# Editing an antibody Fv against a Nitrosomonadaceae toxin

The target is a toxin from Nitrosomonadaceae, or possibly one domain of it.

Target sequence: MPAIYKRPLAQEDLIEIWEYIAADSIDRADAFIDIVDDKLRTLATQPGMGRTRDELMAELHSFPVGRYILFYELVTDGIALVRVLHSARDIPAQFAGE

Starting Fv, numbered sequentially along each chain: VH: QVQLLESGAVLARPGTSVKISCKASGFRLRFAIMHWVKQRPGQGLEWIGGNFAGRDETMYDPKFQGRVTITADTSTSTVFMELSSLRSEDTAVYYCARELLFTIDYWGQGTLVTVSS VL: DIQMTQSPSSLSASVGDRVTITCKASQDIDKYLSWYQQKPEKAPKSLIYYANKLEDGVPSRFSGSGSGTDYTLTISSLQPEDFATYYCLQIYNFPLTFGGGTKVEIK

Predicted complex (target, then binder):
Amino acid sequence: MPAIYKRPLAQEDLIEIWEYIAADSIDRADAFIDIVDDKLRTLATQPGMGRTRDELMAELHSFPVGRYILFYELVTDGIALVRVLHSARDIPAQFAGE
Amino acid sequence: QVQLLESGAVLARPGTSVKISCKASGFRLRFAIMHWVKQRPGQGLEWIGGNFAGRDETMYDPKFQGRVTITADTSTSTVFMELSSLRSEDTAVYYCARELLFTIDYWGQGTLVTVSS
Amino acid sequence: DIQMTQSPSSLSASVGDRVTITCKASQDIDKYLSWYQQKPEKAPKSLIYYANKLEDGVPSRFSGSGSGTDYTLTISSLQPEDFATYYCLQIYNFPLTFGGGTKVEIK
């Protein structure tokens, strides 16, 4: 199976999202994480499914999950999740100074 | 507990405007998407528009574009919907509703707007 | 815009009956479909999200299924409190669109 890595900022993003949702539904917060992990497994086997986002960061890809966007990069043995951001956020600003 | 408290019923004349408020509690509005839904008496549910409070971006159904304004005030945790140029077919219950993740999960009690001459 | 075709528009059933309600989307909505119950003079109540996930406190006789364009709400054994109007909603793309509703009435 291709490897799936989560960069430190992506881990922080997932924790923040989980905590926000869990404030009123732990089951829904857990469901979100499970759905993200399912999508990452699919992306690891088919990395080209995501949209290329070279305008944000070289070799970056994106894939939506609900109103959130997974940002990932290809690595030698799989993919690495870089960020998980709400689609309503100022996305370019989250990658400034890269 | 999540709660959405809408402003009271409105009796209005044709051609005037109405502004409905929806006070949110139990969650942080900044990270929420808030929707407005119309239901005429005996009719189905109809999406009007939604507001992405964190970026103050608003989406409207084209059928309402130009007559509806949706705004949010994160400092008071309140979302507003203003409907202008009222006509008899605007008589309906108007719900505010929260989207969390994959669904609209909490609804206000609804605000009855009655438009009559 | 994504059109949601809900059927039937109404049905009559007896307590204990199995009830099936369908929604068909005009394009693939990737399980971003919810089911709601609404009783007269009340706000809608969320039953099912993400096609098949049951909301907290919803009886297990309710279930959802489907993927792609075709989605189903099933009530395995209808109870007296289940006589209501049911709606599907897609949240895949804006504008959000509801199905036309299914009124479930006592036979």
């Amino acid at each position: 199976m291709p490897a799936i890595y989560k960069r430190p900022l992506a881990q922080e993003d997932l924790i923040e999202i989980w905590e926000y949702i869990a404030a009123d539904s732990i089951d829904r917060a857990d469901a979100f994480i499970d759905i993200v992990d399912d999508k990452l497994r699919t992306l690891a086997t088919q990395p080209g499914m995501g949209r290329t986002r070279d305008e944000l960061m070289a070799e970056l890809h994106s894939f939506p999950v609900g109103r959130y966007i997974l940002f990932y990069e290809l690595v030698t043995d799989g993919i690495a999740l870089v960020r998980v951001l709400h689609s309503a956020r100022d996305i370019p600003a989250q990658f400034a100074g890269e | 507990q999540v709660q959405l408290l809408e402003s009271g019923a409105v009796l209005a004349r044709p051609g005037t405007s109405v502004k409905i408020s929806c006070k949110a509690s139990g969650f942080r509005l900044r990270f929420a998407i808030m929707h407005w839904v119309k239901q005429r008496p005996g009719q189905g549910l109809e999406w009007i528009g939604g507001n992405f409070a964190g970026r103050d971006e608003t989406m409207y159904d084209p059928k309402f574009q130009g007559r509806v304004t949706i705004t949010a005030d994160t400092s008071t945790s309140t979302v507003f919907m203003e409907l202008s140029s009222l006509r008899s077919e605007d008589t309906a219950v108007y719900y505010c509703a929260r989207e969390l993740l994959f669904t609209i999960d909490y609804w206000g009690q609804g605000t009855l707007v009655t438009v009559s001459s | 815009d994504i059109q949601m075709t809900q059927s039937p528009s109404s049905l009559s059933a007896s307590v204990g009956d199995r009830v099936t309600i369908t929604c068909k989307a005009s394009q693939d909505i990737d399980k971003y479909l919810s089911w709601y119950q609404q009783k007269p003079e009340k706000a809608p109540k969320s039953l099912i999200y993400y096609a098949n996930k049951l909301e907290d406190g919803v009886p297990s006789r309710f279930s959802g299924s489907g993927s792609g364009t075709d989605y189903t709400l099933t009530i395995s054994s209808l109870q007296p409190e289940d006589f209501a109007t049911y709606y599907c909603l897609q949240i895949y793309n804006f504008p959000l669109t509801f199905g036309g509703g299914t009124k479930v009435e006592i036979k």

Nothing here is measured: all structures and effects on binding are a model's predictions.

## Mutant 1

Heavy-chain p.Phe27Trp and p.Glu99Gln are predicted to be strongly deleterious relative to the starting design, the initial reference. Phe27, in CDR-H1, has no stable target contact, whereas Glu99, in CDR-H3, lies against target Arg67 and forms a salt bridge with it. Glutamine keeps the shape but lacks the charge, a plausible cause, although the mutant yields no reliable pose to inspect.

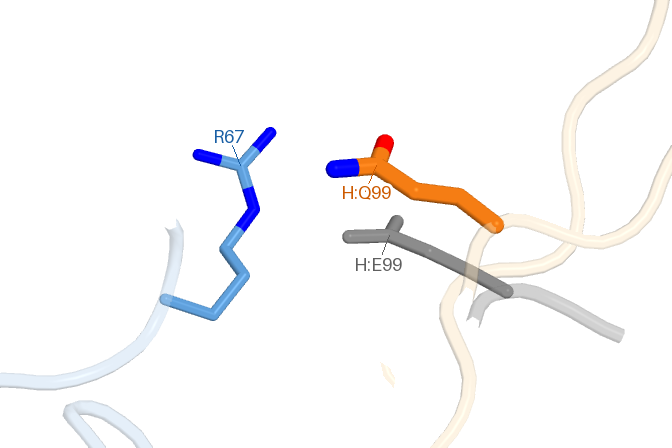
Heavy-chain p.Glu99Gln beside target Arg67, with the old side chain gray, the new one orange and target residues blue. Only one of the repeated predictions is pictured each time, with dashes for its possible hydrogen bonds; the text counts only contacts that most of the models share.

## Mutant 2

With heavy-chain p.Ile33Thr and p.Phe102Leu and light-chain p.Asp30Asn, the Fv is a far poorer predicted binder. In the reference, Ile33 rests on target Arg67 and His86, Phe102 covers target Ile35, Val65 and Gly66, and Asp30 pairs with target Lys39. The edits remove nonpolar surface and a charge together, and without a dependable pose none can be singled out.

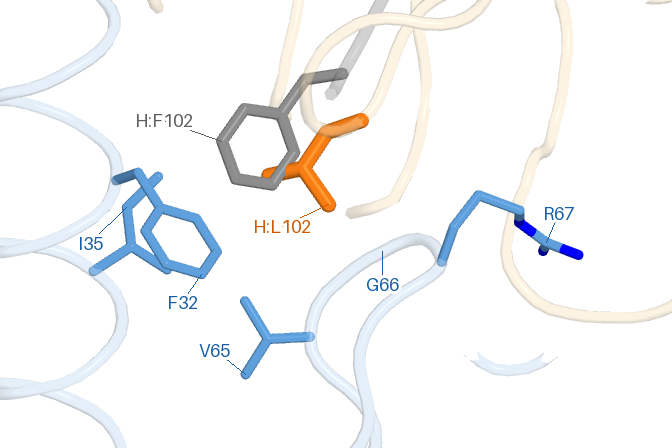
Heavy-chain p.Phe102Leu with target Phe32, Ile35, Val65, Gly66 and Arg67.

## Mutant 3

The predicted effect of heavy-chain p.Phe52Trp with light-chain p.Ile91Lys is strongly negative, and the binding mode becomes uncertain. Phe52, in CDR-H2, ordinarily contacts target Ala88, while the backbone of Ile91, in CDR-L3, hydrogen-bonds to target Arg67. Lysine may bring an unwelcome positive charge near that arginine, or tryptophan may crowd the target loop.

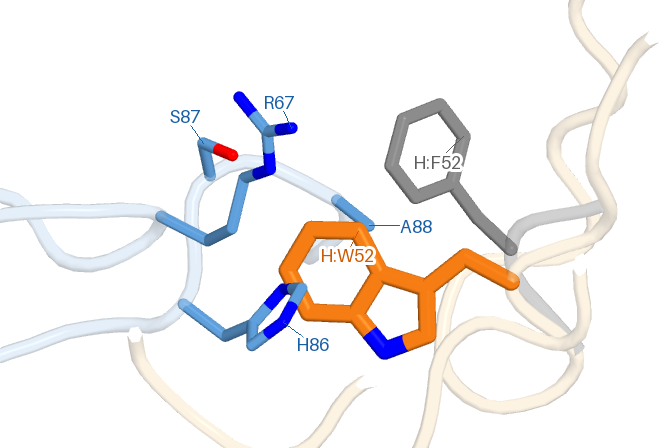
Heavy-chain p.Phe52Trp, laid onto the reference pose, with target Arg67, His86, Ser87 and Ala88.

## Mutant 4

Light-chain p.Tyr32Glu and p.Lys53Tyr together outperform the reference in silico. Glu32, in CDR-L1, keeps the tyrosine's hydrogen bond to the backbone of target Gly66, though not its packing. Tyr53, in CDR-L2, meets target Ala31 and Ile35 as the lysine did, and an uncharged ring may suit this nonpolar helical surface better. Nearby, light-chain Tyr49 gains contact with target Ala31, and Tyr50 a hydrogen bond to target Lys39. Both edits enter the new reference.

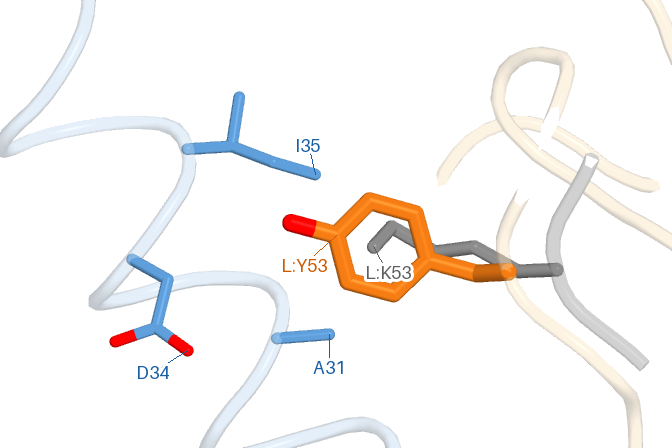
Light-chain p.Lys53Tyr with target Ala31, Asp34 and Ile35.

## Mutant 5

Combining heavy-chain p.Glu99Ser and p.Phe102Tyr with light-chain p.Tyr50Glu is predicted to be highly deleterious. No trustworthy complex emerges, so the reasons are conjectural. Serine cannot form the salt bridge to target Arg67, and tyrosine adds a hydroxyl near target Ile35 and Val65. Glutamate at light-chain 50 could pair with target Lys39, but gives up the ring lying against Ile35.

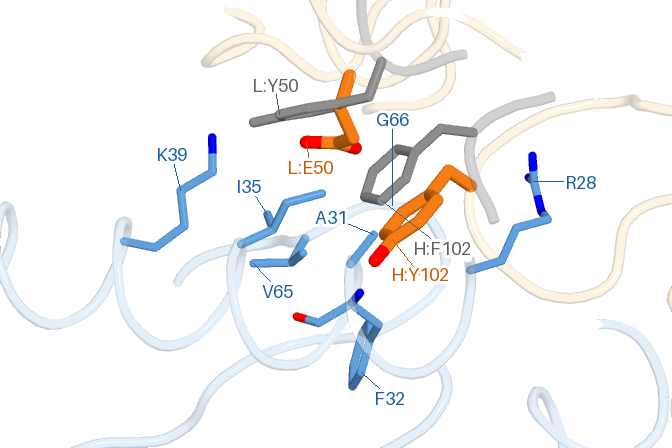
Heavy-chain p.Phe102Tyr and light-chain p.Tyr50Glu with target Arg28, Ala31, Phe32, Ile35, Lys39, Val65 and Gly66.

## Mutant 6

Heavy-chain p.Thr103Asp with light-chain p.Tyr50Leu underperforms badly in silico and cannot be placed with confidence. Thr103 only grazes target Arg28, and an acid there might disturb CDR-H3 more than it attracts the arginine. Leucine could still cover target Ile35, but cannot reproduce the hydrogen bond from Tyr50 to target Lys39.

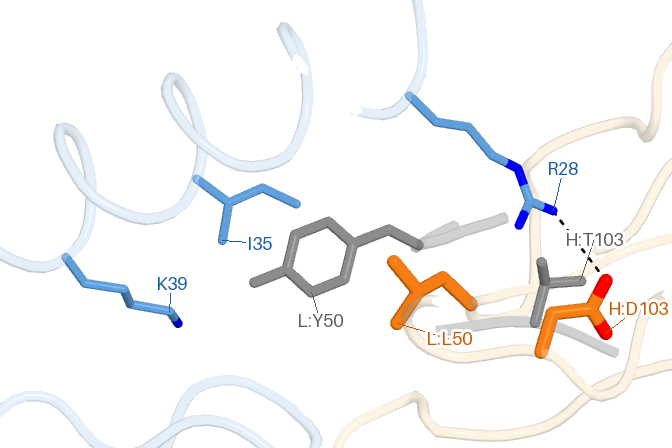
Light-chain p.Tyr50Leu and heavy-chain p.Thr103Asp with target Arg28, Ile35 and Lys39.

## Mutant 7

Light-chain p.Glu32Ser and p.Phe94Trp give a poorer predicted binder. Serine, probably too short, loses the hydrogen bond to the target Gly66 backbone. Trp94, in CDR-L3, only brushes target Arg67, against which phenylalanine lies closely. Light-chain Ile91 also loses its hydrogen bond to Arg67, and heavy-chain Phe31 its contact with target Tyr20, suggesting a wider loosening.

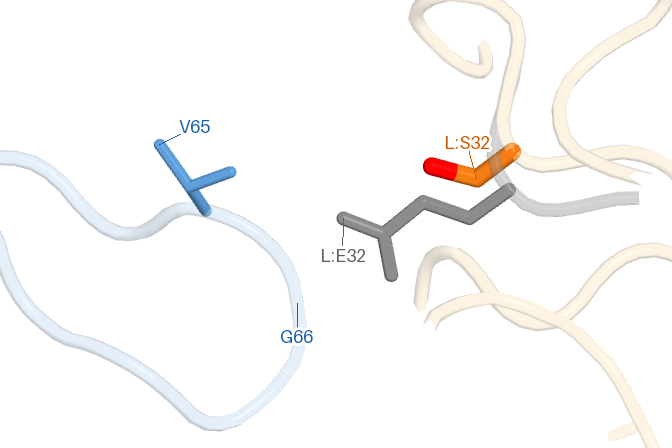
Light-chain p.Glu32Ser with target Val65 and Gly66.

## Mutant 8

For heavy-chain p.Gly26Asp and p.Phe102Thr with light-chain p.Glu55Ser, the predicted effect is sharply negative, with no credible pose. Gly26 sits at the edge of target Asp24, where a new acid could be repelled. Threonine offers less nonpolar surface than Phe102 presents to target Ile35 and Val65, and serine cannot replace the salt bridge between Glu55 and target Arg28. Any of these could contribute.

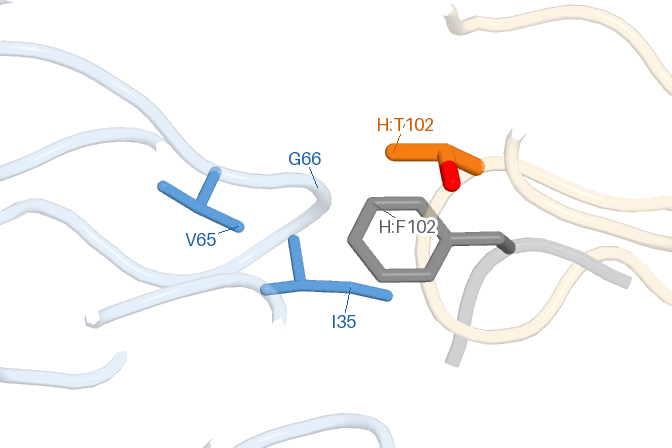
Heavy-chain p.Phe102Thr with target Ile35, Val65 and Gly66.

## Mutant 9

Heavy-chain p.Glu99Asp and light-chain p.Leu96Phe produce a much poorer predicted binder whose placement is unresolved. Aspartate retains the charge that Glu99 offers target Arg67, but is one carbon shorter, so reach may matter as well. Alternatively, enlarging Leu96, which just skirts the same arginine, may crowd it.

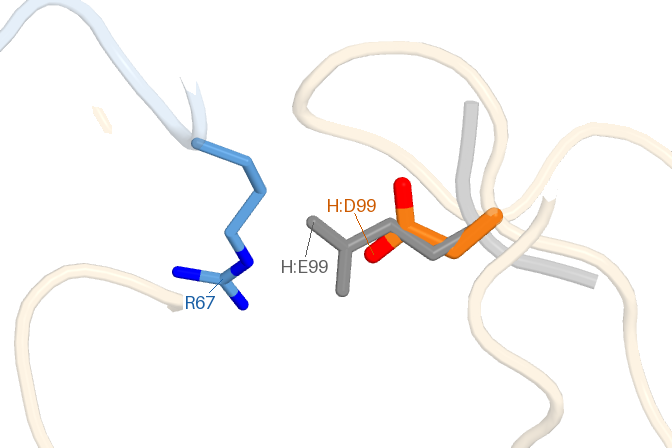
Heavy-chain p.Glu99Asp, laid onto the reference pose, with target Arg67.

## Mutant 10

Heavy-chain p.Leu101Ile with light-chain p.Phe94Gly is predicted to be deleterious. Isoleucine preserves the leucine's contacts with target Ile21, Arg28 and Phe32 and adds Tyr68. Glycine, however, leaves no side chain to lie against target Arg67, which makes it the likelier cause. The hydrogen bond from light-chain Ile91 to Arg67 disappears, as does the salt bridge from heavy-chain Asp105 to Arg28.

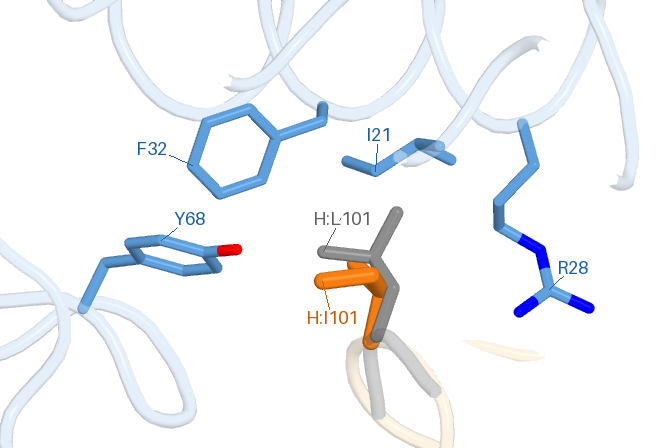
Heavy-chain p.Leu101Ile with target Ile21, Arg28, Phe32 and Tyr68.

## Mutant 11

The mutant carrying heavy-chain p.Phe31Lys and p.Glu99Leu and light-chain p.Asp30Leu underperforms severely in silico. Lysine replaces a ring resting on target Tyr20, while the leucines remove the acidic partners of target Arg67 and Lys39. Lost charge pairing is a reasonable explanation, though the pose is too uncertain to confirm it.

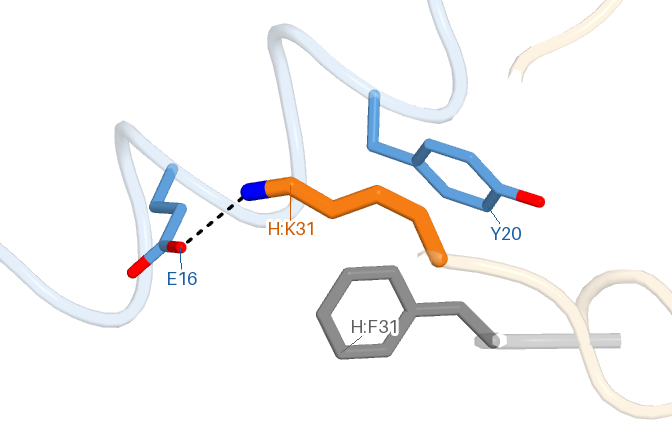
Heavy-chain p.Phe31Lys with target Glu16 and Tyr20.

## Mutant 12

Heavy-chain p.Phe52Met, p.Leu100Phe and p.Leu101Val are jointly predicted to be beneficial. Phe100 keeps the leucine's contacts with target Tyr20 and Asp24 and its backbone hydrogen bond to Arg28, and also reaches Ile21. Val101 still meets target Ile21, Arg28 and Phe32, and its backbone now bonds to Arg28 too. Met52 retains target Ala88 but loses His86.

Elsewhere, heavy-chain Phe102 gains target Phe32, and light-chain Tyr49 hydrogen-bonds to Arg28, while heavy-chain Asp105 loses its salt bridge to that arginine. A larger residue beside a smaller one may seat CDR-H3 better against the helical surface. All three edits are carried forward.

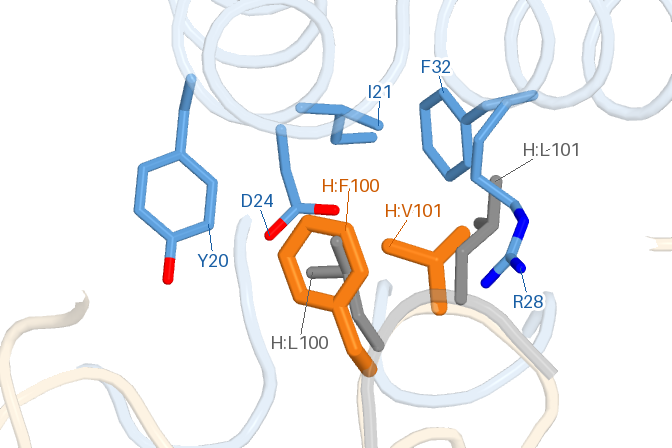
Heavy-chain p.Leu100Phe and p.Leu101Val with target Tyr20, Ile21, Asp24, Arg28 and Phe32.

## Mutant 13

Adding heavy-chain p.Gly54Val and p.Phe102Leu gives a better predicted binder. The local contacts do not explain this: Val54, like the glycine, scarcely reaches target Ala88, and Leu102 keeps target Val65 while giving up Phe32, Ile35 and Gly66. Heavy-chain Val101 also loses its hydrogen bond to target Arg28.

The gains lie elsewhere, perhaps through a small shift of the Fv: heavy-chain Phe31 and Met52 contact target His86, and Asp105 recovers its salt bridge to Arg28. Since p.Phe102Leu also occurs in mutant 2, its companions or background probably account for the result there. This mutant becomes the reference.

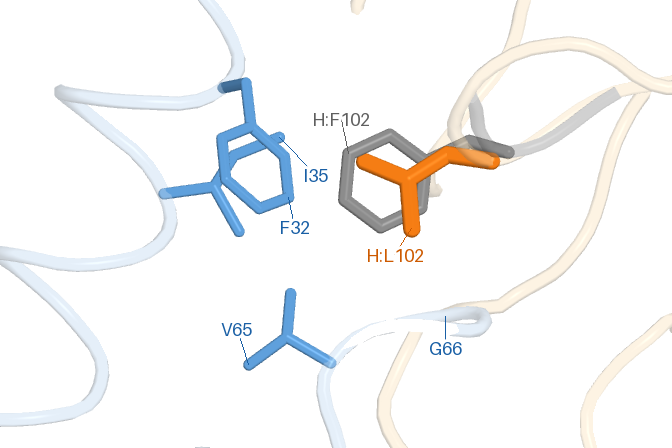
Heavy-chain p.Phe102Leu with target Phe32, Ile35, Val65 and Gly66.

## Mutant 14

Heavy-chain p.Phe27Val with light-chain p.Glu32Trp is predicted to be roughly neutral. Valine loses only a glancing contact with target Asp24. Tryptophan exchanges the hydrogen bond to target Gly66 for packing against Val65 and Gly66. Heavy-chain Leu102 moves from Val65 to target Arg28, Ala31 and Phe32, while heavy-chain Val101 loses Arg28 and light-chain Asp30 loses target Phe63. Gains and losses appear to cancel, and the reference is unchanged.

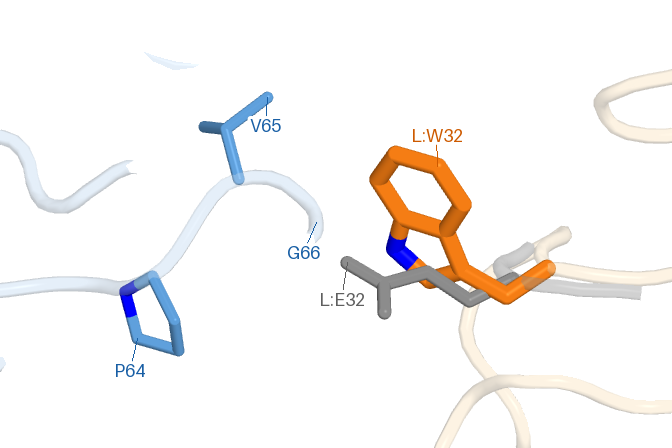
Light-chain p.Glu32Trp with target Pro64, Val65 and Gly66.

## Mutant 15

The predicted effect of heavy-chain p.Arg30Ile, p.Thr58Val and p.Thr103Val is strongly negative. Position 30 loses a marginal contact with target Tyr20, position 58 has no lasting target contact either way, and position 103 stays at the fringe of target Arg28. Heavy-chain Phe31 loses target His86, yet Leu102 gains target Ile35 and Gly66, and light-chain Asp30 gains a backbone hydrogen bond to target Lys39. These changes do not account for so large a decline.

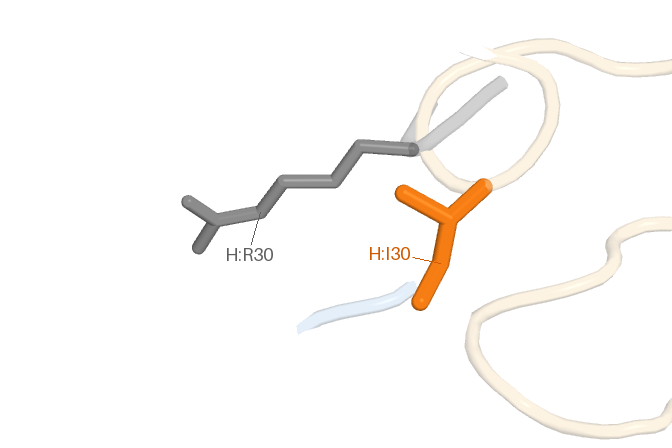
Heavy-chain p.Arg30Ile, with the reference laid onto the new pose and no target residue close enough to be drawn.

## The resulting design and what the predictions favor

Mutant 13 is the best design overall, a far better predicted binder than the start, with a confidently modelled interface. It carries heavy-chain p.Phe52Met, p.Gly54Val, p.Leu100Phe, p.Leu101Val and p.Phe102Leu, and light-chain p.Tyr32Glu and p.Lys53Tyr.

Final sequence: VH: QVQLLESGAVLARPGTSVKISCKASGFRLRFAIMHWVKQRPGQGLEWIGGNMAVRDETMYDPKFQGRVTITADTSTSTVFMELSSLRSEDTAVYYCAREFVLTIDYWGQGTLVTVSS VL: DIQMTQSPSSLSASVGDRVTITCKASQDIDKELSWYQQKPEKAPKSLIYYANYLEDGVPSRFSGSGSGTDYTLTISSLQPEDFATYYCLQIYNFPLTFGGGTKVEIK

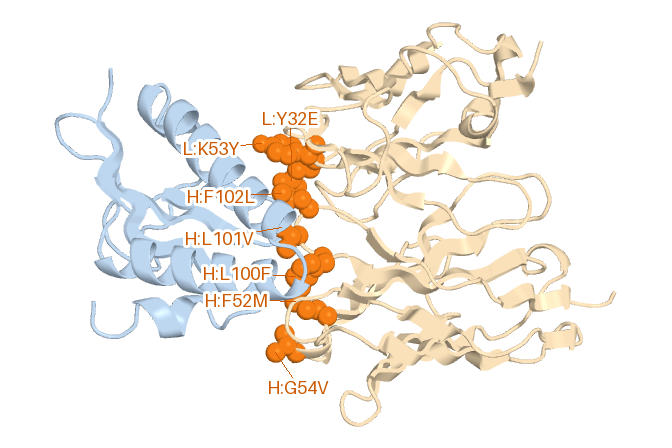
The final complex, with the target pale blue, the binder pale orange and side chains that differ from the start as orange spheres.

Because every mutant combines edits, preferences at single positions remain inferences. The predictions favor a hydrophobic CDR-H3 tip, with heavy-chain Phe100, Val101 and Leu102 covering target Tyr20, Ile21, Phe32 and Val65. Aromatic residues flank it: heavy-chain Phe31 on target Tyr20 and His86, and light-chain Tyr50 and Tyr53 on target Ile35. Light-chain 32 appears to need enough length to reach target Gly66, by either hydrogen bonding or packing.

The target's basic residues are best met by acids: heavy-chain Glu99 for Arg67, heavy-chain Asp105 and light-chain Glu55 for Arg28, and light-chain Asp30 for Lys39. Arg67 also rests against heavy-chain Ile33 and light-chain Phe94 and bonds to the light-chain Ile91 backbone. The predictions argue against removing these acids, and above all against disturbing the surroundings of Arg67, since every mutant altering heavy-chain Glu99 or light-chain Phe94 underperforms in silico.